Q: The target is profilin-1 from Caenorhabditis elegans: MSGWNAYIDTMTAAAPSIKRCAIVGAADGSVWARTEADNVFKASEEELKTFVALFNDVTQVPAKGADIEGVHYVVPRTEESLIFGKKENTGFFAVKTKSAVLIAVYEGPNEVAAQVRKAVESMQTYLNNAGY

The starting nanobody, numbered sequentially along its chain, is: EVQLVESGGGLVQPGGSLTLSCAASGFTFDDYALAWYRQAPGKKRELVAGISSGGSTVYMDSVKGRFTISRDNAKNSVYLQMNSLRAEDTAVYYCAAPKPPPYGYGFDYWGQGTLVTVSS

Structure prediction before any mutation:
């Protein structure tokens, strides 16, 4: 359980603008690790189950947007294993690996968003190569 | 080539209304979400409203209930109906669209903007 927390720490260190993040199971949205203490990632089990199911057909997501932590985001577009959303000066990036979905919520402009995307995609690649 | 052309800005008194329009071309309009941003003097650009390809919307808190974003896919256009305008709504308003995959990080294209001035 706590071994997954090291991956949370790695992502937040790589992109300090990440305010909250989580690693959840791709099949059911179960929380494997999340930011705690200072910035608790507060998505419900039911919301996470709905959220990870979006990866079953990412082409439908821009039509509806996405909800995480009770917040509705516009999804400008998607890629096969990537969903990202915007609301005000905040956003999220979510990427799917073989077994997991990585979710990072951030604040800031597009240059910050680029750092967040790079951090989550680097971890996506690492986990995929490790078989997750 | 992507083009976004805003229109409809102008001078209006507090409590008044304006409708902004944005004509889009150069991409598959129906597949993407669209947004309105604004930038007031001395401030950073902020997302005012977004609309998904299927019509669901987000709004910044200060405009909720006063502004309505809409789209007309047949005309490749997005609109912002602004009611109950306040002095703090004074800004240049920009229509925005995402870059196509695999590029981009949000709403990455925008037009030249249209000025809205709310003044008595």
């Amino acid at each position: 359980m706590s071994g997954w927390n090291a991956y949370i720490d790695t992502m937040t260190a790589a992109a300090p603008s990440i305010k909250r993040c989580a690693i959840v199971g791709a099949a059911d949205g179960s929380v494997w690790a999340r930011t705690e203490a200072d910035n608790v990632f507060k998505a419900s089990e039911e919301e996470l189950k709905t959220f990870v199911a979006l990866f079953n057909d990412v082409t439908q997501v821009p039509a509806k947007g996405a909800d995480i932590e009770g917040v509705h985001y516009v999804v400008p577009r998607t890629e096969e294993s990537l969903i990202f959303g915007k609301k005000e000066n905040t956003g999220f990036f979510a990427v799917k690996t073989k077994s997991a979905v990585l979710i990072a919520v951030y604040e800031g402009p597009n240059e910050v968003a680029a750092q967040v995307r790079k951090a989550v995609e680097s971890m996506q690649t690492y986990l995929n190569n490790a078989g997750y | 080539e992507v083009q976004l052309v805003e229109s409809g800005g102008g001078l209006v008194q507090p409590g008044g209304s304006l409708t902004l329009s944005c004509a889009a071309s150069g991409f598959t309009f129906d597949d993407y979400a669209l947004a309105w941003y604004r930038q007031a003097p001395g401030k950073k650009r902020e997302l005012v409203a977004g609309i998904s390809s299927g019509g669901s919307t987000v709004y910044m808190d200060s405009v909720k209930g006063r502004f309505t974003i809409s789209r007309d896919n047949a005309k490749n256009s997005v609109y912002l109906q602004m009611n109950s305008l306040r002095a703090e709504d004074t800004a240049v308003y920009y229509c925005a669209a995402p870059k196509p995959p695999p590029y981009g990080y949000g709403f990455d294209y925008w037009g030249q903007g249209t000025l809205v001035t709310v003044s008595s």

All structures and outcomes here come from comparing computer predictions, not from measurements.

The binder's Lys99, in CDR3, has no reliable contacts because the starting design has no settled position on the target. Does Lys99Val make it stickier?

A: No, it is predicted to bind equally poorly. The binder still cannot be placed reliably, so the starting sequence remains the working design.

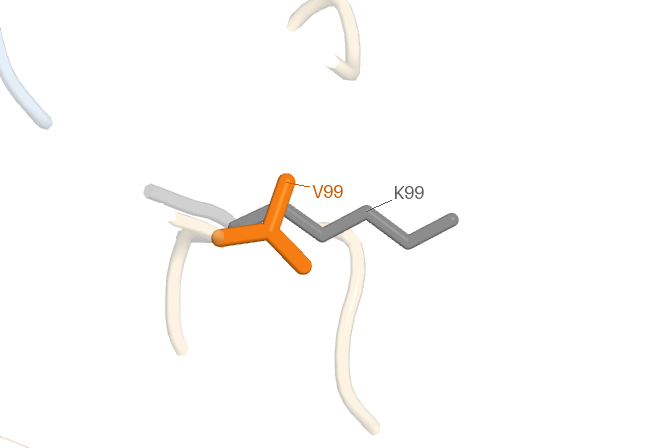
Lys99Val is shown with no target residue nearby; close-ups use gray for the old side chain, orange for the new and blue for the target. Throughout, dashed lines are the polar contacts of just the one model drawn; the text counts only contacts that most of the models share.

Q: Is a variant with Ser52Gly and Ser56Asp in CDR2 and Tyr103Glu in CDR3, all sites without defined contacts, worse at binding?

A: No, it is predicted to be far better, and becomes the working design. Gly52 grazes the target's Pro62 and Val74. Asp56 rests against target Lys64 and His72, hydrogen-bonding to the latter, and Glu103's backbone bonds to target Arg77. Glycine may allow a close approach while the acids suit positive neighbors, but no single change can be credited.

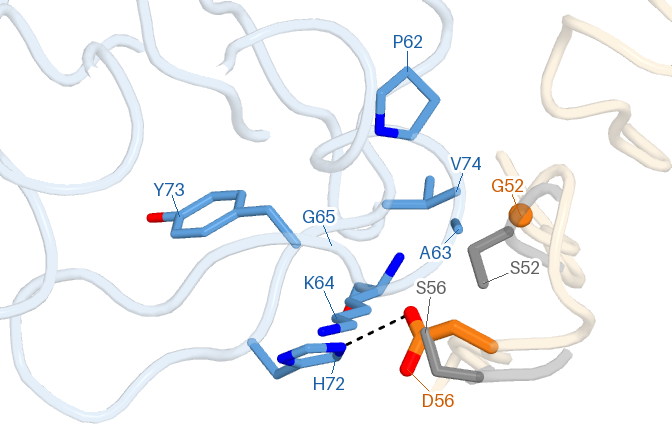
Ser56Asp and Ser52Gly are shown with target Pro62, Lys64, His72 and Val74.

Q: Gly52 skims target Pro62 and Val74, and in CDR3, Pro102's backbone hydrogen-bonds to target Arg117. True or false: Gly52Ser with Pro102Thr would favor binding.

A: False; the pair is predicted to disfavor it strongly and is dropped. The binder loses its defined placement. Serine may crowd the target, or losing proline may loosen the loop.

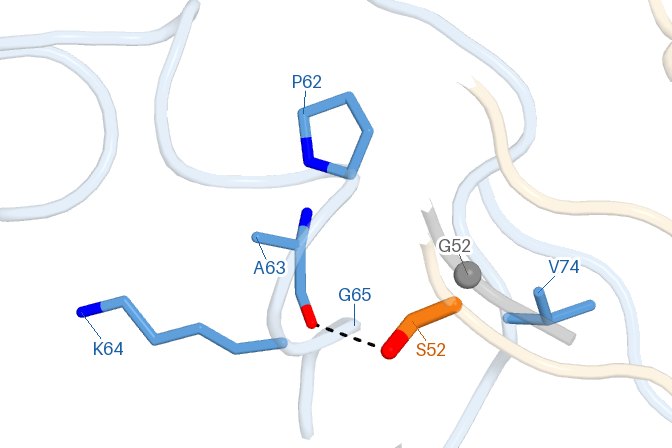
Gly52Ser is shown with target Pro62 through Gly65 and Val74.

Q: In CDR3, Lys99's backbone hydrogen-bonds to target Arg77, and Asp108 brushes target Asn110. Does a variant with Lys99Tyr and Asp108Thr bind more tightly?

A: No, far less tightly in the prediction, so neither is kept. No trustworthy arrangement remains to explain why, though either change might reshape CDR3.

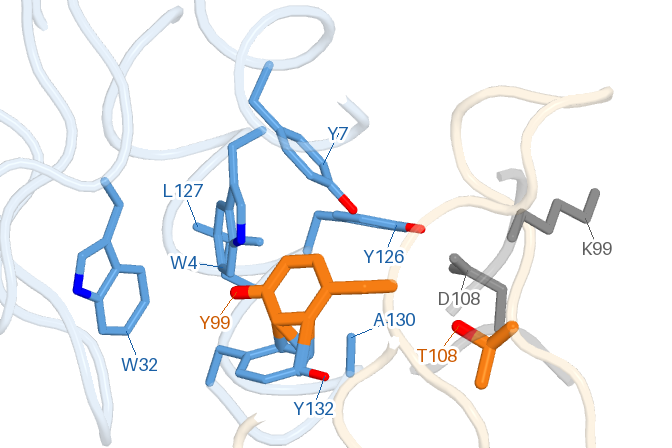
Lys99Tyr and Asp108Thr are shown with the old binder overlaid on the new placement, near target Trp4, Tyr7, Trp32 and Tyr126.

Q: Gly52 lies by target Pro62 and Val74, while the CDR3 backbone at Glu103 and Gly104 bonds to target Arg77 and Arg117, respectively. If I introduce Gly52Ser, Glu103Ser and Gly104Asp, does binding go down?

A: Yes, predicted binding drops sharply, and the working design stands. The placement again becomes uncertain. Both variants restoring Ser52 fare badly, suggesting that space is tight there, but neither isolates it. Replacing Gly104 could also strain the loop.

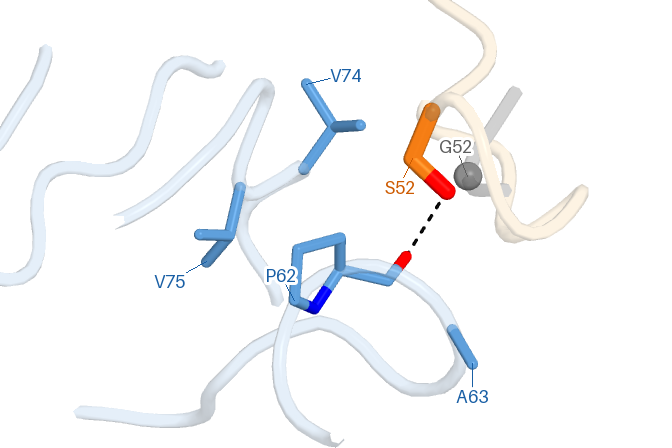
Gly52Ser is shown with target Pro62, Ala63, Val74 and Val75.

Q: In CDR2, Ser53 hydrogen-bonds to the target backbone at Pro62 and Ala63, both of which Gly54 grazes. CDR1's Asp31 brushes target Pro62, and CDR3's Pro100 brushes target Arg77. Do Asp31Val, Ser53Thr, Gly54Ala and Pro100Glu make the binder stickier?

A: Yes, it is predicted to be stickier, and all four carry forward. Thr53 keeps serine's bonds, Ala54 now nestles against target Ala63, and Val31 and Glu100 remain marginal contacts. Alanine's methyl may fill a small gap, though its contribution is not isolated.

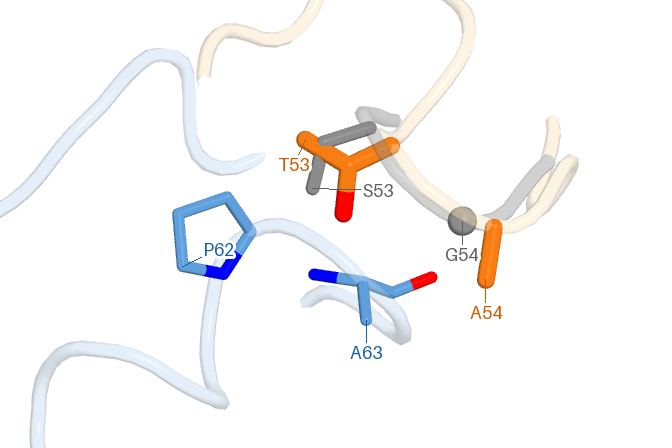
Ser53Thr and Gly54Ala are shown with target Pro62 and Ala63.

Q: CDR1's Asp30 and Leu34 make no consistent target contact. Is the variant with Asp30Asn and Leu34Met worse at binding?

A: No, the predictions are comparable, and the pair is not adopted. Neither new residue engages the target. Binder Val58 and Tyr59 lose their contacts with target Lys87, at no evident net cost.

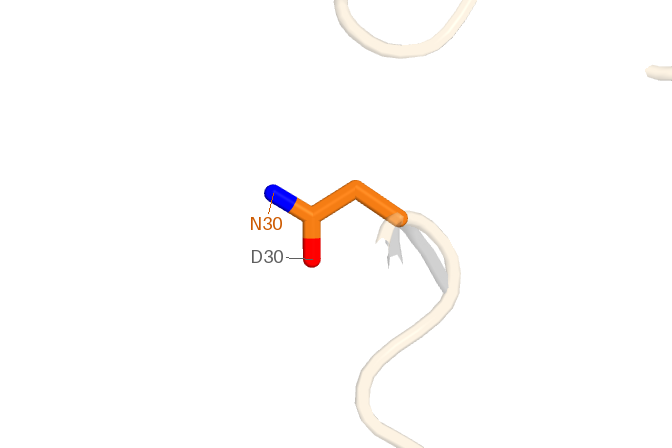
Asp30Asn is shown with no target residue nearby.

Q: CDR3's Pro101 lies against target Arg77 and Glu79. True or false: Pro101Ala would favor binding.

A: False; predicted binding is essentially unaffected, so proline stays. Alanine retains only the Glu79 contact, suggesting that the ring's contact with Arg77 is dispensable.

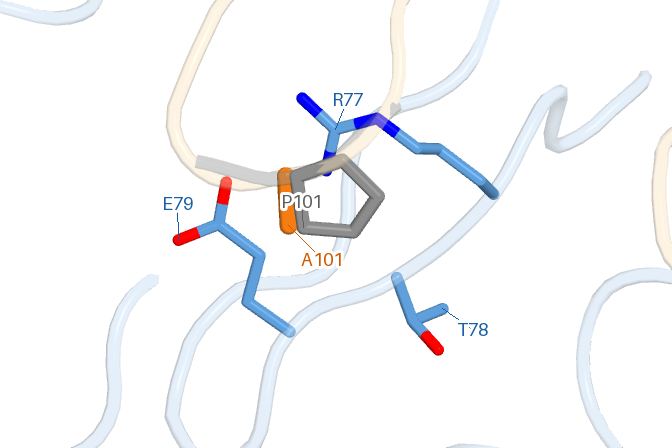
Pro101Ala is shown with target Arg77, Thr78 and Glu79.

Q: Asp30 has no lasting target contact, and CDR2's Ile51 just reaches target Val74. Does a variant with Asp30Asn and Ile51Val bind more tightly?

A: No, about as tightly in the model, leaving the working design unchanged. Asn30 finds no partner and Val51 keeps the glancing contact, so isoleucine's extra carbon probably adds little there.

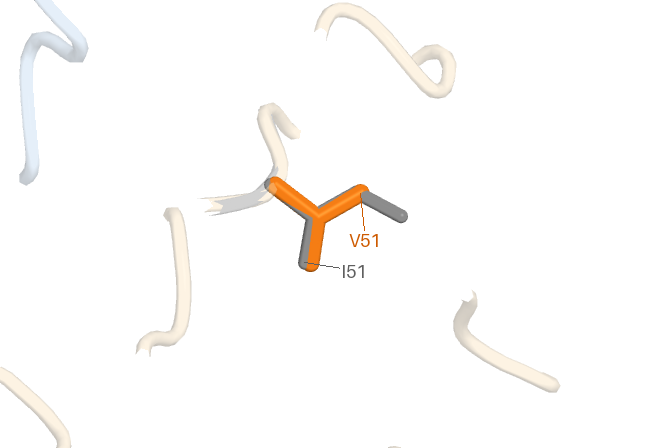
Ile51Val is shown with no target residue close enough to draw.

Q: If I combine Leu34Met, at a site without steady contact, and Ile51Val, at the edge of target Val74, does binding go down?

A: No, predicted binding goes up slightly, and this becomes the working design. Met34 still has no steady partner and Val51 still grazes Val74, so the contacts do not explain the gain. Each change was neutral alongside Asp30Asn; together they may subtly adjust the packing beneath the loops.

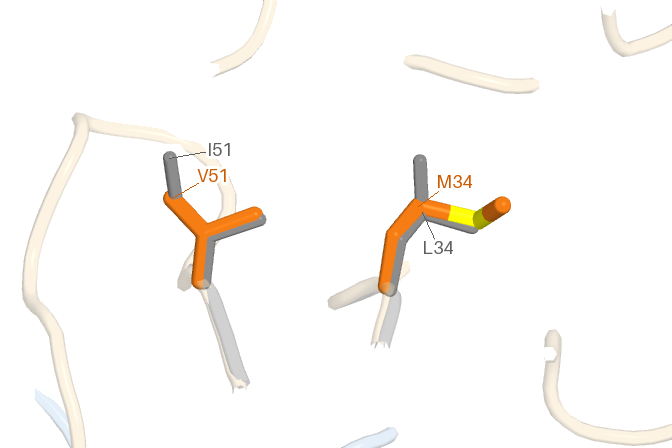
Ile51Val and Leu34Met are shown without target residues.

Q: In CDR1, Val31 brushes target Pro62, while Ala33 sits against target Pro76 and shares a backbone-to-backbone hydrogen bond with it. Do Val31Thr and Ala33Gly make the binder stickier?

A: No, it is modelled as about equally sticky, and neither is kept. Thr31 grazes Pro76 instead. Gly33 loses the packing but keeps the bond, which needs no side chain and may matter more. Binder Val58 also loses contact with target Lys87.

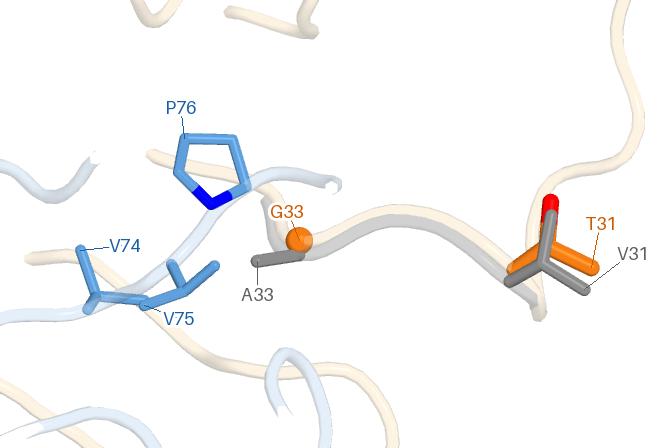
Ala33Gly and Val31Thr are shown with target Val74, Val75 and Pro76.

Q: CDR1's Tyr32 leans on target Arg77. Is the Tyr32Asp variant worse at binding than the working design?

A: Yes, it is predicted to be worse, so tyrosine stays. Asp32 gains a salt bridge with Arg77, but two binder backbone hydrogen bonds disappear: Pro102 to target Arg117 and Glu103 to target Arg77. The aromatic ring may hold Arg77 where CDR3 can reach it, whereas aspartate may draw it away.

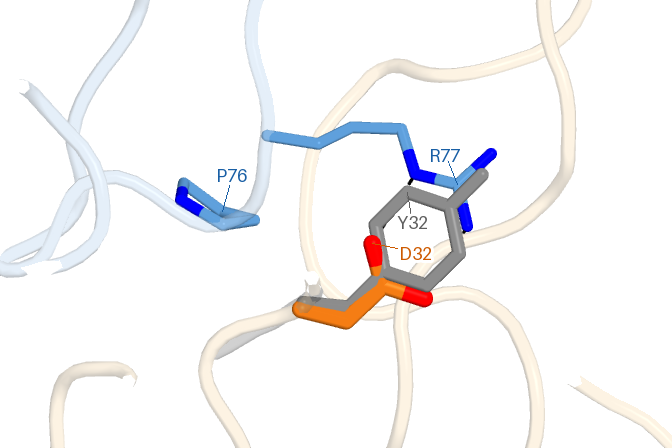
Tyr32Asp is shown with target Pro76 and Arg77.

Q: Val31 skims target Pro62, and Pro101 meets target Arg77 and Glu79. True or false: Val31Thr with Pro101Ala would favor binding.

A: False; computed binding is about the same, and the pair is set aside. Thr31 lightly touches target Pro62 and Pro76, and Ala101 again keeps only Glu79. Both sites appear tolerant of modest changes.

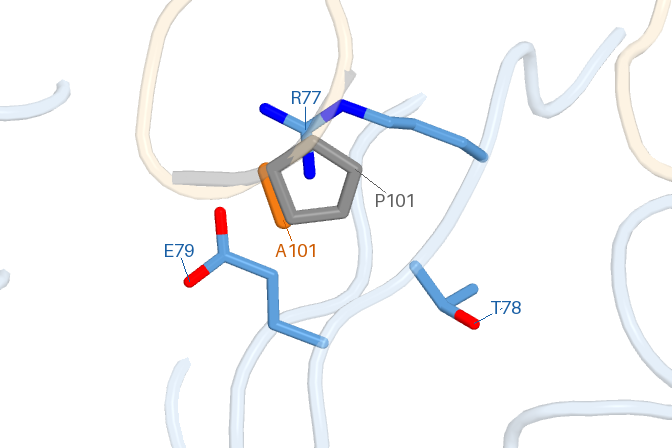
Pro101Ala is shown beside target Arg77 through Glu79.

Q: Val31 borders target Pro62, and in CDR2, Tyr59's backbone hydrogen-bonds to target Lys87. Does a variant with Val31Thr and Tyr59Phe bind more tightly?

A: No, it is expected to bind about as tightly and is not adopted. Both contacts persist, probably because threonine resembles valine in shape and the backbone bond does not need tyrosine's hydroxyl.

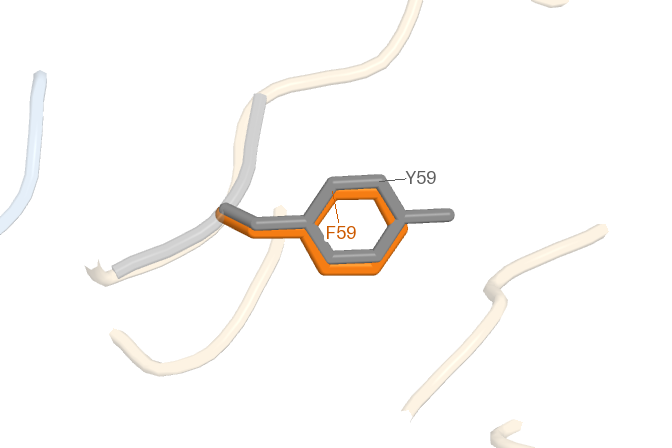
Tyr59Phe is shown with no target residue close enough to draw.

Q: Asp30 still lacks a steady target partner. If I introduce Asp30Asn alone, does binding go down?

A: No, predicted binding holds steady, and aspartate stays. Asn30 makes no stable contact either, so the charge here seems unimportant.

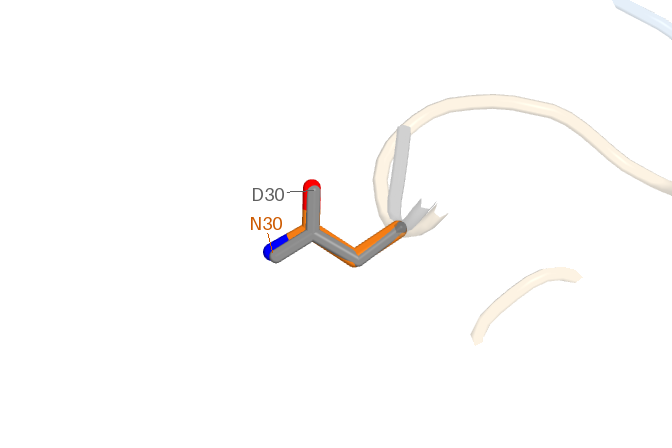
Asp30Asn is shown without neighboring target residues.

Q: Which design comes out best, and what does this target want from a binder?

A: The best carries Asp31Val, Leu34Met, Ile51Val, Ser52Gly, Ser53Thr, Gly54Ala, Ser56Asp, Pro100Glu and Tyr103Glu. Its interface is confidently modelled, and it is predicted to bind far better than the start: EVQLVESGGGLVQPGGSLTLSCAASGFTFDVYAMAWYRQAPGKKRELVAGVGTAGDTVYMDSVKGRFTISRDNAKNSVYLQMNSLRAEDTAVYYCAAPKEPPEGYGFDYWGQGTLVTVSS

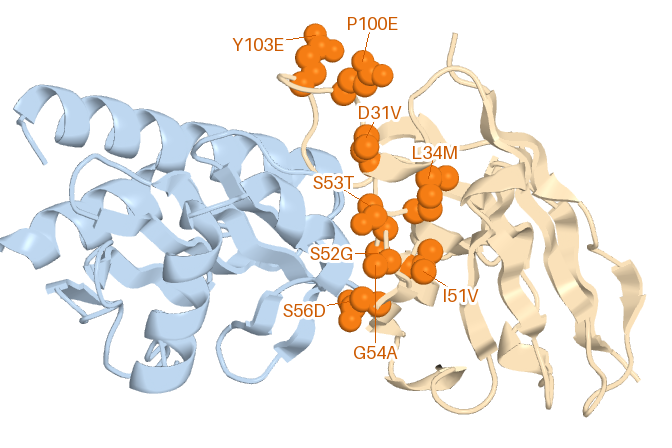
The final complex shows the target in pale blue, the binder in pale orange and side chains that differ from the start as orange spheres.

The predictions favor a CDR3 that offers its backbone to the target's arginines: Lys99 and Glu103 to Arg77, and Pro102 and Gly104 to Arg117. Aromatic binder residues surround these bonds, with Tyr32 on target Arg77, Tyr105 on target Ala113, Ala114 and Arg117, and Phe107 on target Val74, Pro76 and Lys86.

In CDR2, they favor compact Gly52, Thr53 and Ala54 near target Pro62 and Ala63, and acidic Asp56 by target Lys64 and His72, although these arrived in groups. Binder Leu47 and Val58 through Asp61 cover the area around target Lys87 and Glu88, with Asp61 forming a salt bridge to Lys87.

Binder positions 30, 31, 33, 59 and 101 tolerate the modest changes tried. The predictions argue against trading Tyr32's ring for aspartate, even for a salt bridge, and against the combinations that restore Ser52 while altering CDR3 or replace Lys99 and Asp108 together.